# Reading a Helical Surface: A Nanobody Against a KfrA-Type Domain

The surface that concerns us is helical and heavily charged. Two stretches of the target chain supply it. The first runs from T23 to R35 and offers a small apolar patch, A30 and L31, flanked by D27, E34 and R35. The second runs from E63 to R81, where acids (E63, E66, E70) alternate with bases (R71, R78, R81) around the small residue A67. A binder here must satisfy many charges and still find something greasy to hold.

The target is the KfrA N-terminal DNA-binding domain-containing protein from Hymenobacter. The binder is a nanobody, a single antibody domain with three loops, CDR1 to CDR3. Everything below, structures and binding outcomes alike, is computed; nothing has been measured. Residues are numbered sequentially along each chain, not by an antibody scheme.

Target sequence: MEQNTNEPTEFQQILQRLGTGNTVVRDTIALLAERGLKVSRSAMYQALDGRSNRRELIEAFLETAEAEFERRRQVRERAARLINNA

Starting binder sequence: QVQLVESGGGSVQAGGSLRLSCAASGSTSSIRVMGWFRQAPGKEREGVAALTTRFGTTYYADSVKGRFTVSLDNAKNTVYLQMNSLKPEDTALYYCAATYGPLLSRFLRGEDVYWGQGTQVTVSA

Predicted complex (target, then binder):
Amino acid sequence: MEQNTNEPTEFQQILQRLGTGNTVVRDTIALLAERGLKVSRSAMYQALDGRSNRRELIEAFLETAEAEFERRRQVRERAARLINNA
Amino acid sequence: QVQLVESGGGSVQAGGSLRLSCAASGSTSSIRVMGWFRQAPGKEREGVAALTTRFGTTYYADSVKGRFTVSLDNAKNTVYLQMNSLKPEDTALYYCAATYGPLLSRFLRGEDVYWGQGTQVTVSA
């Protein structure tokens, strides 16, 4: 449940790989709201930091992050095709 | 990335029905939202109906609720739009659309959406 506070959680590591300026936390909150669950930004970060045990928040976060990585993959494929078809 | 091919458009008299189909191919396993937009001459493109692939949440524009039904055949990667009780104001170019993001709201704003070529629906009085 609690982790060593000097080590980032796996969810914080995902955020680092997404980079600054990503919208994944905001989009996760929006996704949960579309599903009928209103969650504050603070509650999301408590879950991502391992300070709360709310599986539904983590699952929505992982779903949103997975979709963003897939979107990035598709953009890279499109760019590669433009380069190869020039 | 995904390719989308629409079919089923045509001309009908008011009160008639049409069924649009949209077959997805390519990178289909990661699609999270599919649906339909339309654009009438001189108007902005608008979302008509959509559904999420994981949770099954549906959206319908107010102007089509009760008349149009969106459905998905996951085995065929095909989304359908059943259009009943058609009206002349339903005349438009209908576009199939898909996105890899799970949010209906972003999809309906047209953000990060892949588009089909469109199929014409014409409803005469």

In the starting model, CDR3 does most of the work. Binder L103 sits against target D27, A30 and L31, with P102 also on L31. Y100 lies on E70 and Q74, S105 hydrogen-bonds to E34, R106 pairs with D27, and D112 rests on R71. From CDR1, R32 pairs with E66 and S27 hydrogen-bonds to Q74. From CDR2, F55 covers R35 and R54 lies on E63. This is our first parent sequence.

## 1. Candidate L104I

For the L104I variant, predicted binding to the target persists essentially unchanged, so the parent sequence stays. Position 104 is in CDR3, and its backbone hydrogen-bonds to target E34 with either residue. Leucine and isoleucine are both apolar and similar in size, which probably explains the small effect. A backbone hydrogen bond from binder Q1 to Q74 disappears, without visible consequence.

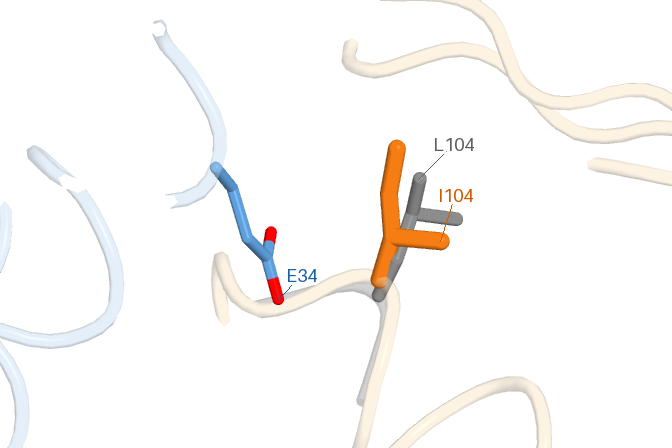
Close-up of L104I, with the old side chain in gray, the new one in orange and target residue E34 in blue. Throughout, dashed lines are the polar contacts of just the one model drawn; the text follows the consensus of the predictions, so the two can differ.

## 2. Candidate L103Y

If the binder is given L103Y, it will likely bind the target much worse, and the parent sequence is kept. In the parent, L103 nestles against target D27, A30 and L31. With tyrosine, the model finds no trustworthy placement for the binder, so there are no new contacts to read. A plausible reason is that the larger, more polar side chain suits this apolar spot poorly.

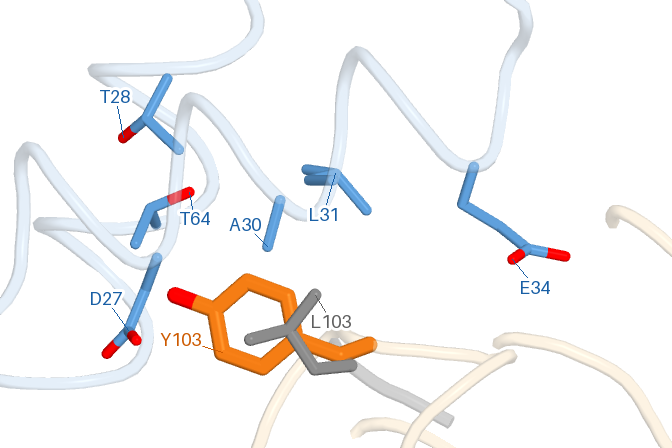
Close-up of L103Y, with target residues D27, T28, A30, L31, E34 and T64.

## 3. Candidate Y100L, P102A

Tagged Y100L and P102A, the binder is now predicted to bind the target less readily; the parent sequence stands. Both CDR3 positions still touch the same target residues: L100 meets E70 and Q74, and A102 meets L31. The contact list therefore does not explain the loss. Perhaps the new side chains fill the space less well, since one gives up an aromatic ring and the other is smaller. The pair was changed together, so neither mutation can be blamed alone.

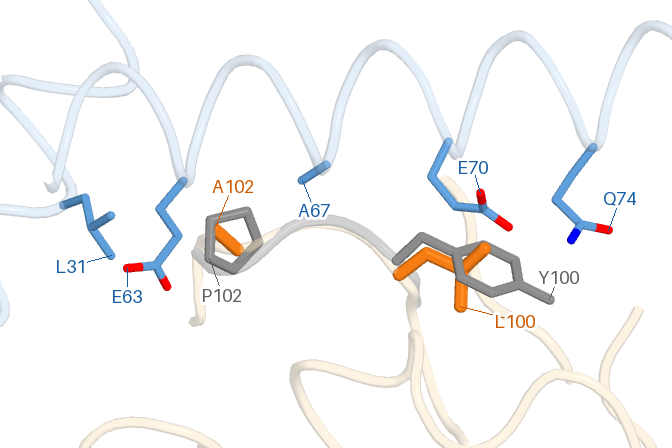
Close-up of P102A and Y100L, with target residues L31, E63, A67, E70 and Q74.

## 4. Candidate F55M, L103F

For the F55M, L103F variant, modelled binding to the target probably deteriorates, and the parent sequence is retained. F103 keeps the contacts of L103 with D27, A30 and L31. In CDR2, however, M55 makes only fleeting contact with target R35, which F55 covered well. Losing an aromatic face over the arginine may be part of the cost, though the data do not separate the two mutations. A new hydrogen bond from binder S30 to E70 does not make up the difference.

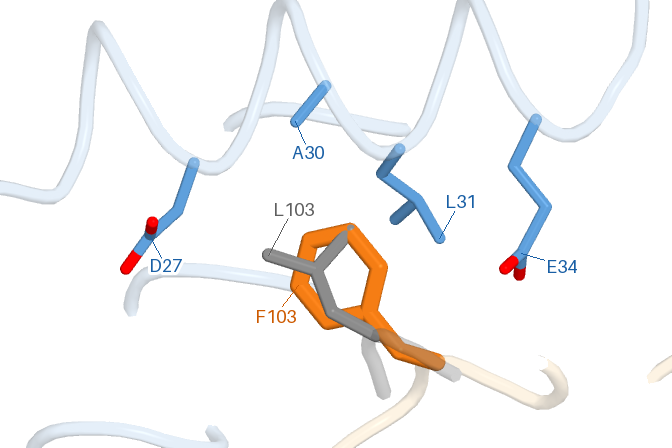
Close-up of L103F, with target residues D27, A30, L31 and E34.

## 5. Candidate L103I, R106N

If the binder is given L103I and R106N, it will likely bind the target far worse. The parent sequence remains. Its L103 sits on the apolar patch and its R106 forms a salt bridge with target D27. The variant has no reliable modelled pose. Asparagine carries no charge and cannot replace that salt bridge, which is one likely contributor; how much the isoleucine adds is unknown.

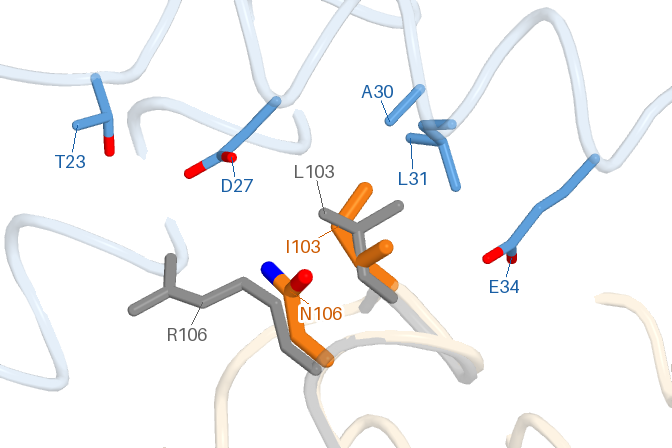
Close-up of L103I and R106N, with target residues T23, D27, A30, L31 and E34.

## 6. Candidate Y100H, P102M, S105N

Tagged Y100H, P102M and S105N, the binder now binds the target far less readily, according to the prediction. We keep the parent sequence. Three CDR3 contacts are put at risk together: Y100 on E70 and Q74, P102 on L31, and the hydrogen bonds of S105 to E34. The modelled complex becomes too uncertain to show what replaces them. The fair reading is collective: this set is poorly tolerated, and no single member can be singled out.

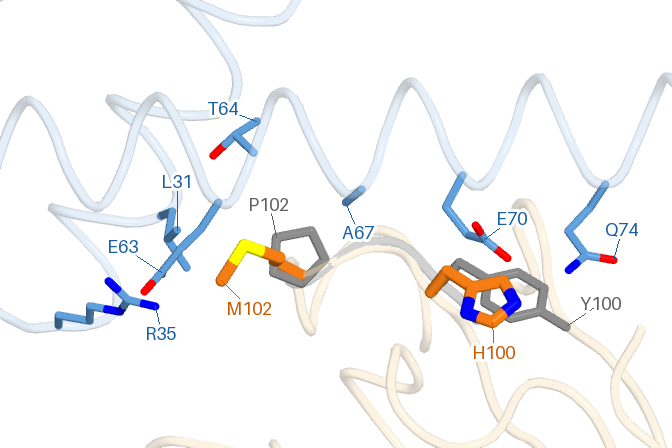
Close-up of P102M and Y100H, with target residues L31, R35, E63, T64, A67, E70 and Q74.

## 7. Candidate S27Y, R54N, Y100K

For the S27Y, R54N, Y100K variant, predicted binding to the target deteriorates severely, and the parent sequence is unchanged. The mutations span all three loops. In the parent, S27 hydrogen-bonds to Q74, R54 lies on E63, and Y100 covers E70 and Q74. No dependable pose emerges for the variant. R54N removes a positive charge beside an acidic residue, which may hurt, but the three changes cannot be disentangled.

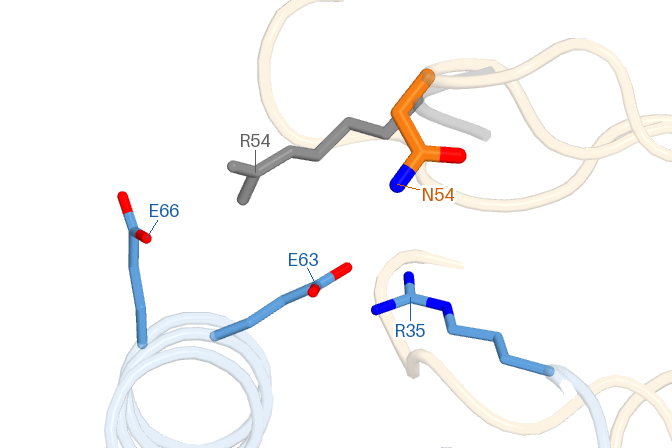
Close-up of R54N, laid onto the earlier design's pose, with target residues R35, E63 and E66.

## 8. Candidate F55Y

If the binder is given F55Y, it will likely bind the target better, and F55Y enters the parent sequence. Y55 still covers target R35, so the aromatic contact is preserved. Around it, binder R54 gains a salt bridge with E66, and P102 gains contact with A67. The added hydroxyl probably suits this charged, polar surroundings better than a bare ring does, although the model shows no direct hydrogen bond from it to the target.

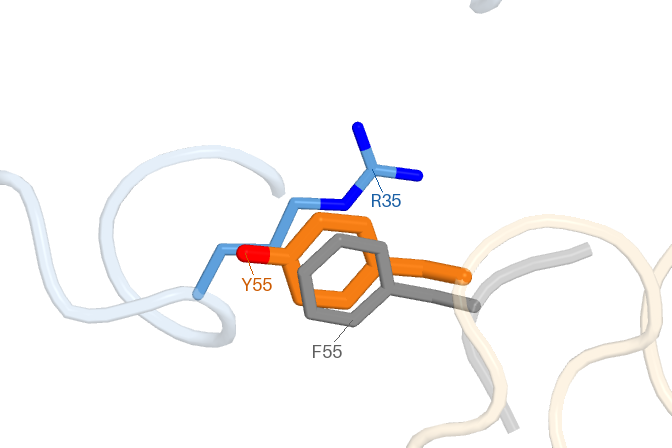
Close-up of F55Y, with target residue R35.

## 9. Candidate Y100F, L104F

Tagged Y100F and L104F, the binder is now expected to bind the target less readily. The parent sequence, with Y55, carries on. F100 still lies on E70 and Q74, and the backbone at 104 still reaches E34. There are even additions: S30 hydrogen-bonds to E70, P102 touches E63, and L103 touches E34, while P102 lets go of A67. These contacts do not account for the predicted loss, and it is best to say so.

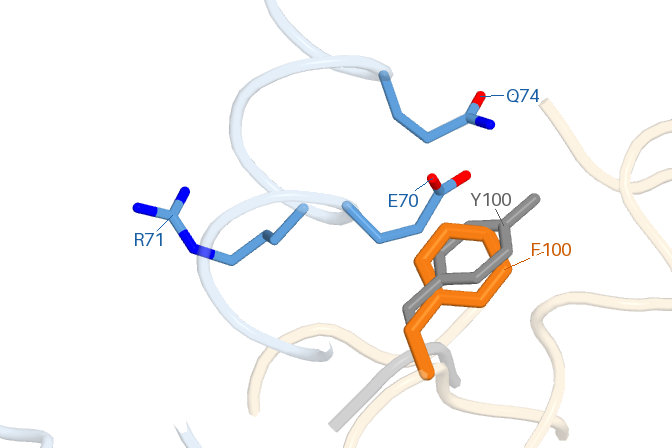
Close-up of Y100F, with target residues E70, R71 and Q74.

## 10. Candidate Y100F, G101F, L104F

For the Y100F, G101F, L104F variant, predicted binding to the target improves, and all three mutations join the parent sequence. The comparison with the previous candidate is instructive, since both start from the same parent and differ only by G101F. G101 merely grazed target A67; F101 rests on A67, E68 and R71. The new bulk probably buries apolar surface that glycine leaves open. There is a blemish: binder R106 now sits close to R71, a pairing of like charges.

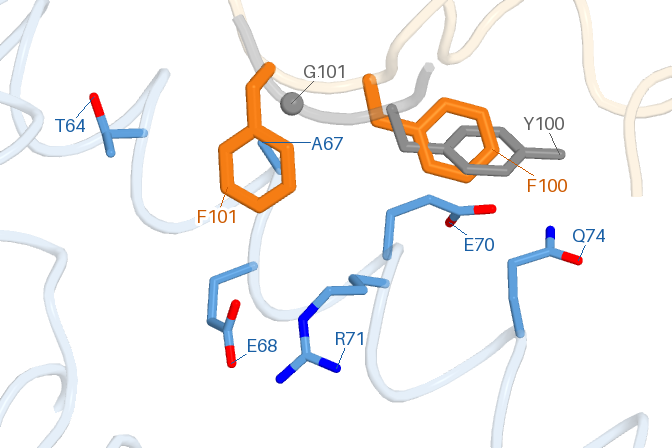
Close-up of Y100F and G101F, with target residues T64, A67, E68, E70, R71 and Q74.

## 11. Candidate P102Y, F104H

If the binder is given P102Y and F104H, it will likely bind the target far worse, so the parent sequence holds. P102 rests on L31 and the backbone of F104 bonds to E34; in the variant neither contact can be placed with confidence. Both replacements bring more polar side chains than those they displace, which may be unwelcome here. The two effects are not separated.

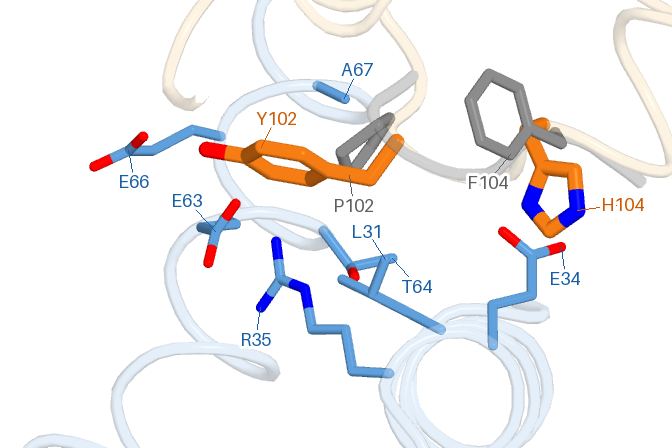
Close-up of P102Y and F104H, laid onto the earlier design's pose, with target residues L31, E34, R35, E63, T64, E66 and A67.

## 12. Candidate F101T

Tagged F101T, the binder now binds the target far less readily in the prediction, and F101 stays in the parent sequence. T101 only skims A67 and loses E68 and R71 altogether. This single mutation supports the earlier inference: a small, polar side chain likely cannot fill the space that phenylalanine occupies. Binder Q1 does gain contact with R81, and R106 moves away from R71, yet neither change rescues the candidate.

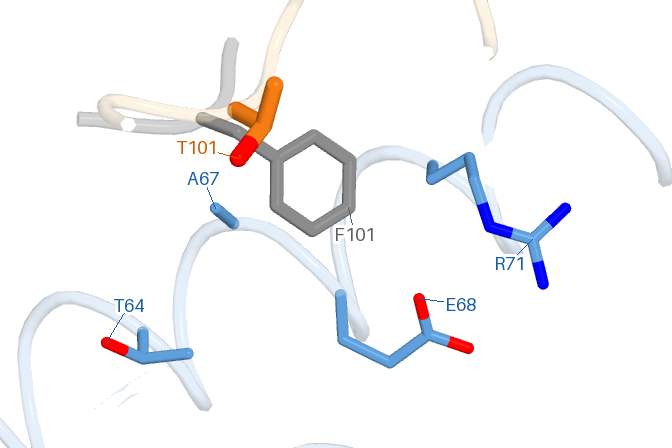
Close-up of F101T, with target residues T64, A67, E68 and R71.

## 13. Candidate S27K, Y55E

For the S27K, Y55E variant, modelled binding to the target probably persists unchanged, and the parent sequence is not replaced. K27 gives up the hydrogen bond to Q74 and lies on E70 instead. E55 trades aromatic contact for a salt bridge with R35, but it also comes near E63, another acid. Binder R32 pairs with E63 while approaching R35. Attractive and repulsive charges may roughly cancel.

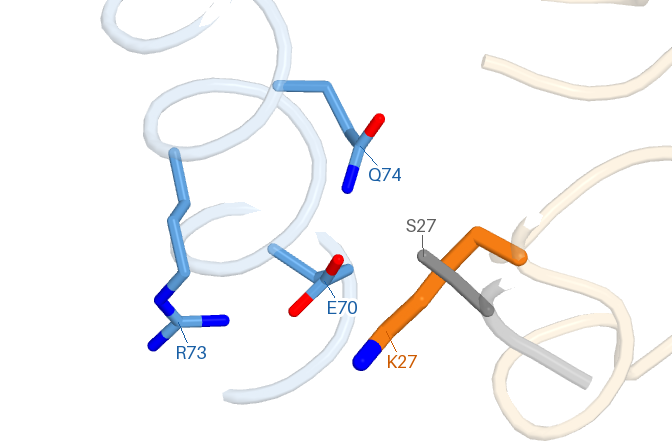
Close-up of S27K, with target residues E70, R73 and Q74.

## 14. Candidate T57S, R106K

If the binder is given T57S and R106K, it will likely bind the target better, and both mutations enter the parent sequence. R106 pairs with D27 but also crowds target R26 and R71, which carry the same charge. K106 keeps the salt bridge without those close like-charge contacts, a likely source of benefit. Position 57, in CDR2, has no steady target contact before or after, so its share is unclear.

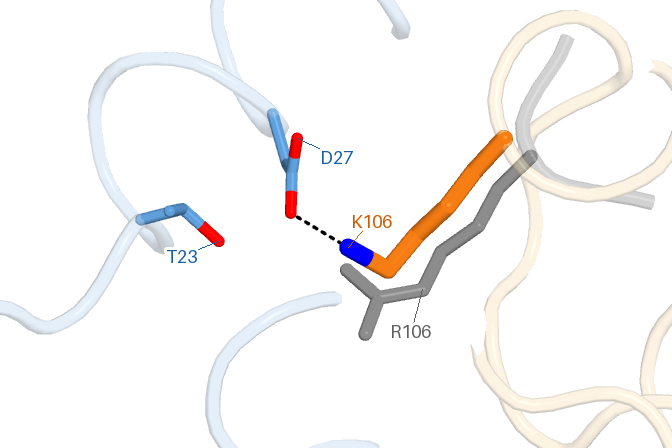
Close-up of R106K, with target residues T23 and D27.

## 15. Candidate F104Y

Tagged F104Y, the binder is now predicted to bind the target far less readily; F104 is kept in the parent sequence. The backbone hydrogen bond to E34 survives, but the side chain's contact with E34 is lost. The only chemical addition is a hydroxyl, so the extra polar group is probably poorly accommodated. The size of the drop exceeds what one lost contact readily explains.

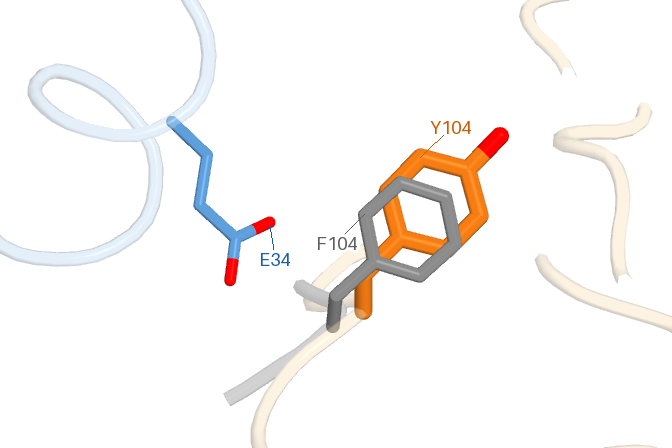
Close-up of F104Y, with target residue E34.

## 16. Candidate D112Y

For the D112Y variant, predicted binding to the target deteriorates sharply, and the parent sequence retains D112. This aspartate, late in CDR3, rests against target R71. Tyrosine has no negative charge to offer the arginine, a likely reason for the loss. The model gives no credible pose for the variant, so its actual contacts remain unknown.

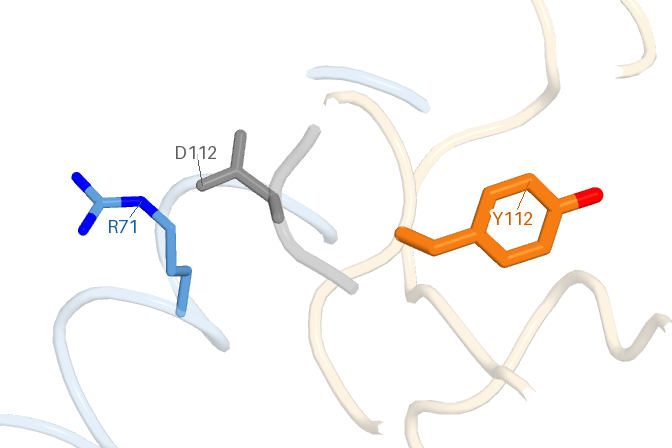
Close-up of D112Y, laid onto the earlier design's pose, with target residue R71.

## 17. Candidate P102D, S105L

If the binder is given P102D and S105L, it will likely bind the target far worse, and the parent sequence stays put. P102 touches L31 and E63; D102 instead pairs with R35 while sitting close to the like-charged E63. L105 retains the backbone hydrogen bond to E34 but, being apolar, loses the side-chain one. Either change could contribute, and L103's new contact with E34 does not compensate.

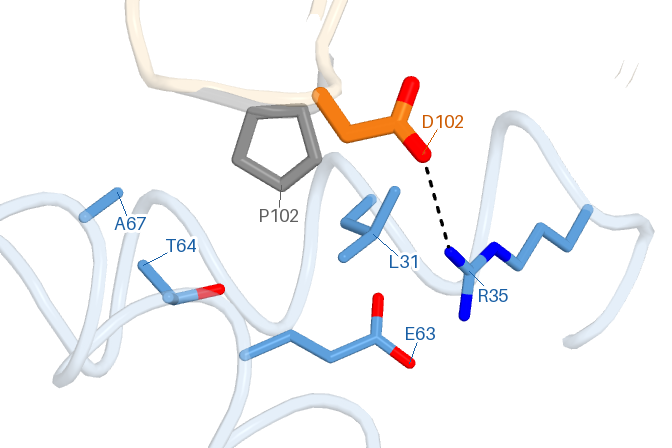
Close-up of P102D, with target residues L31, R35, E63, T64 and A67.

## 18. Candidate S30R, Y55E, L103R

Tagged S30R, Y55E and L103R, the binder now binds the target far less readily, by prediction, and the parent sequence is unchanged. R30 still lies on E70, E55 again pairs with R35 near E63, and R32 pairs with E66. R103 takes over the salt bridge with D27, while K106 loses its own. Placing a charge at the apolar patch is a likely cost, though three mutations share the result.

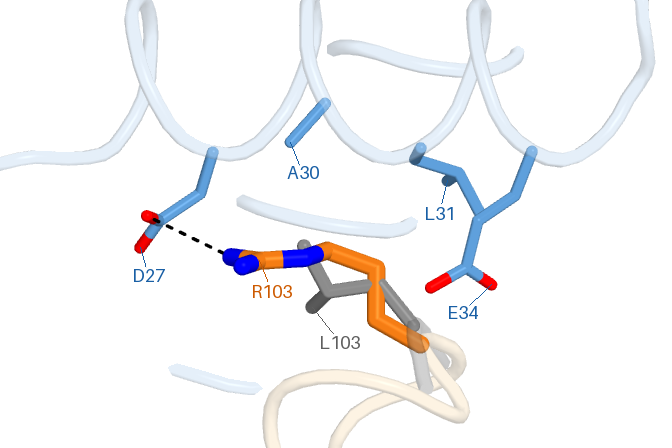
Close-up of L103R, with target residues D27, A30, L31 and E34.

## The design that stands

The best design overall is the parent sequence set by T57S and R106K. It carries F55Y, T57S, Y100F, G101F, L104F and R106K relative to the start, and is predicted to bind far better than the starting binder.

Final binder sequence: QVQLVESGGGSVQAGGSLRLSCAASGSTSSIRVMGWFRQAPGKEREGVAALTTRYGSTYYADSVKGRFTVSLDNAKNTVYLQMNSLKPEDTALYYCAATFFPLFSKFLRGEDVYWGQGTQVTVSA

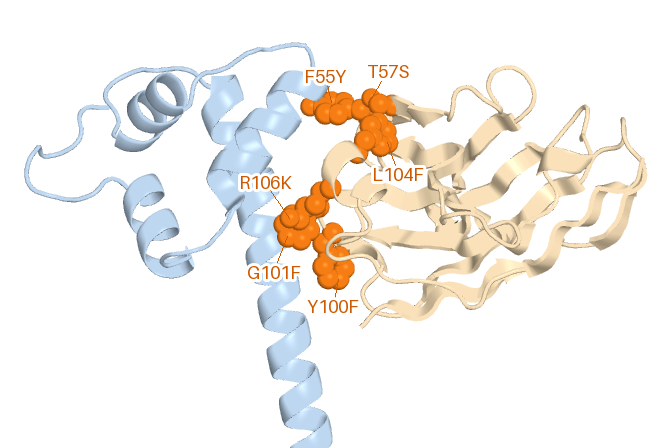
The whole final complex, with the target in pale blue, the binder in pale orange and the side chains that differ from the start as orange spheres.

## What this target wants from a binder

The predictions favor a CDR3 that is apolar at its center and charged at its edges. At 103, they favor leucine against D27 and L31; tyrosine alone fails badly, and phenylalanine, isoleucine and arginine appear only in losing combinations. At 101, they favor a large aromatic side chain over A67, E68 and R71, the best-isolated lesson here. At 104, phenylalanine is favored over tyrosine, while its gain over leucine was never tested alone. Phenylalanine at 100 belongs to the best design, but its own effect is also unresolved.

Around this core, charge should match its partner. Position 106 favors a positive side chain facing D27, with lysine apparently easing the crowding near R26 and R71. Position 112 favors aspartate facing R71. At 55, tyrosine over R35 is preferred to phenylalanine; glutamate was neutral alongside S27K, so it is not excluded. Keeping P102 and S105 is prudent, since every replacement tried sat in a losing combination, though none was tested singly.

What to avoid, on these predictions, is a small polar residue at 101, added polarity at 104, and the loss of the negative charge at 112. Charge at 103, and an acid at 102 close to E63, also look risky, with less certainty because other mutations came with them.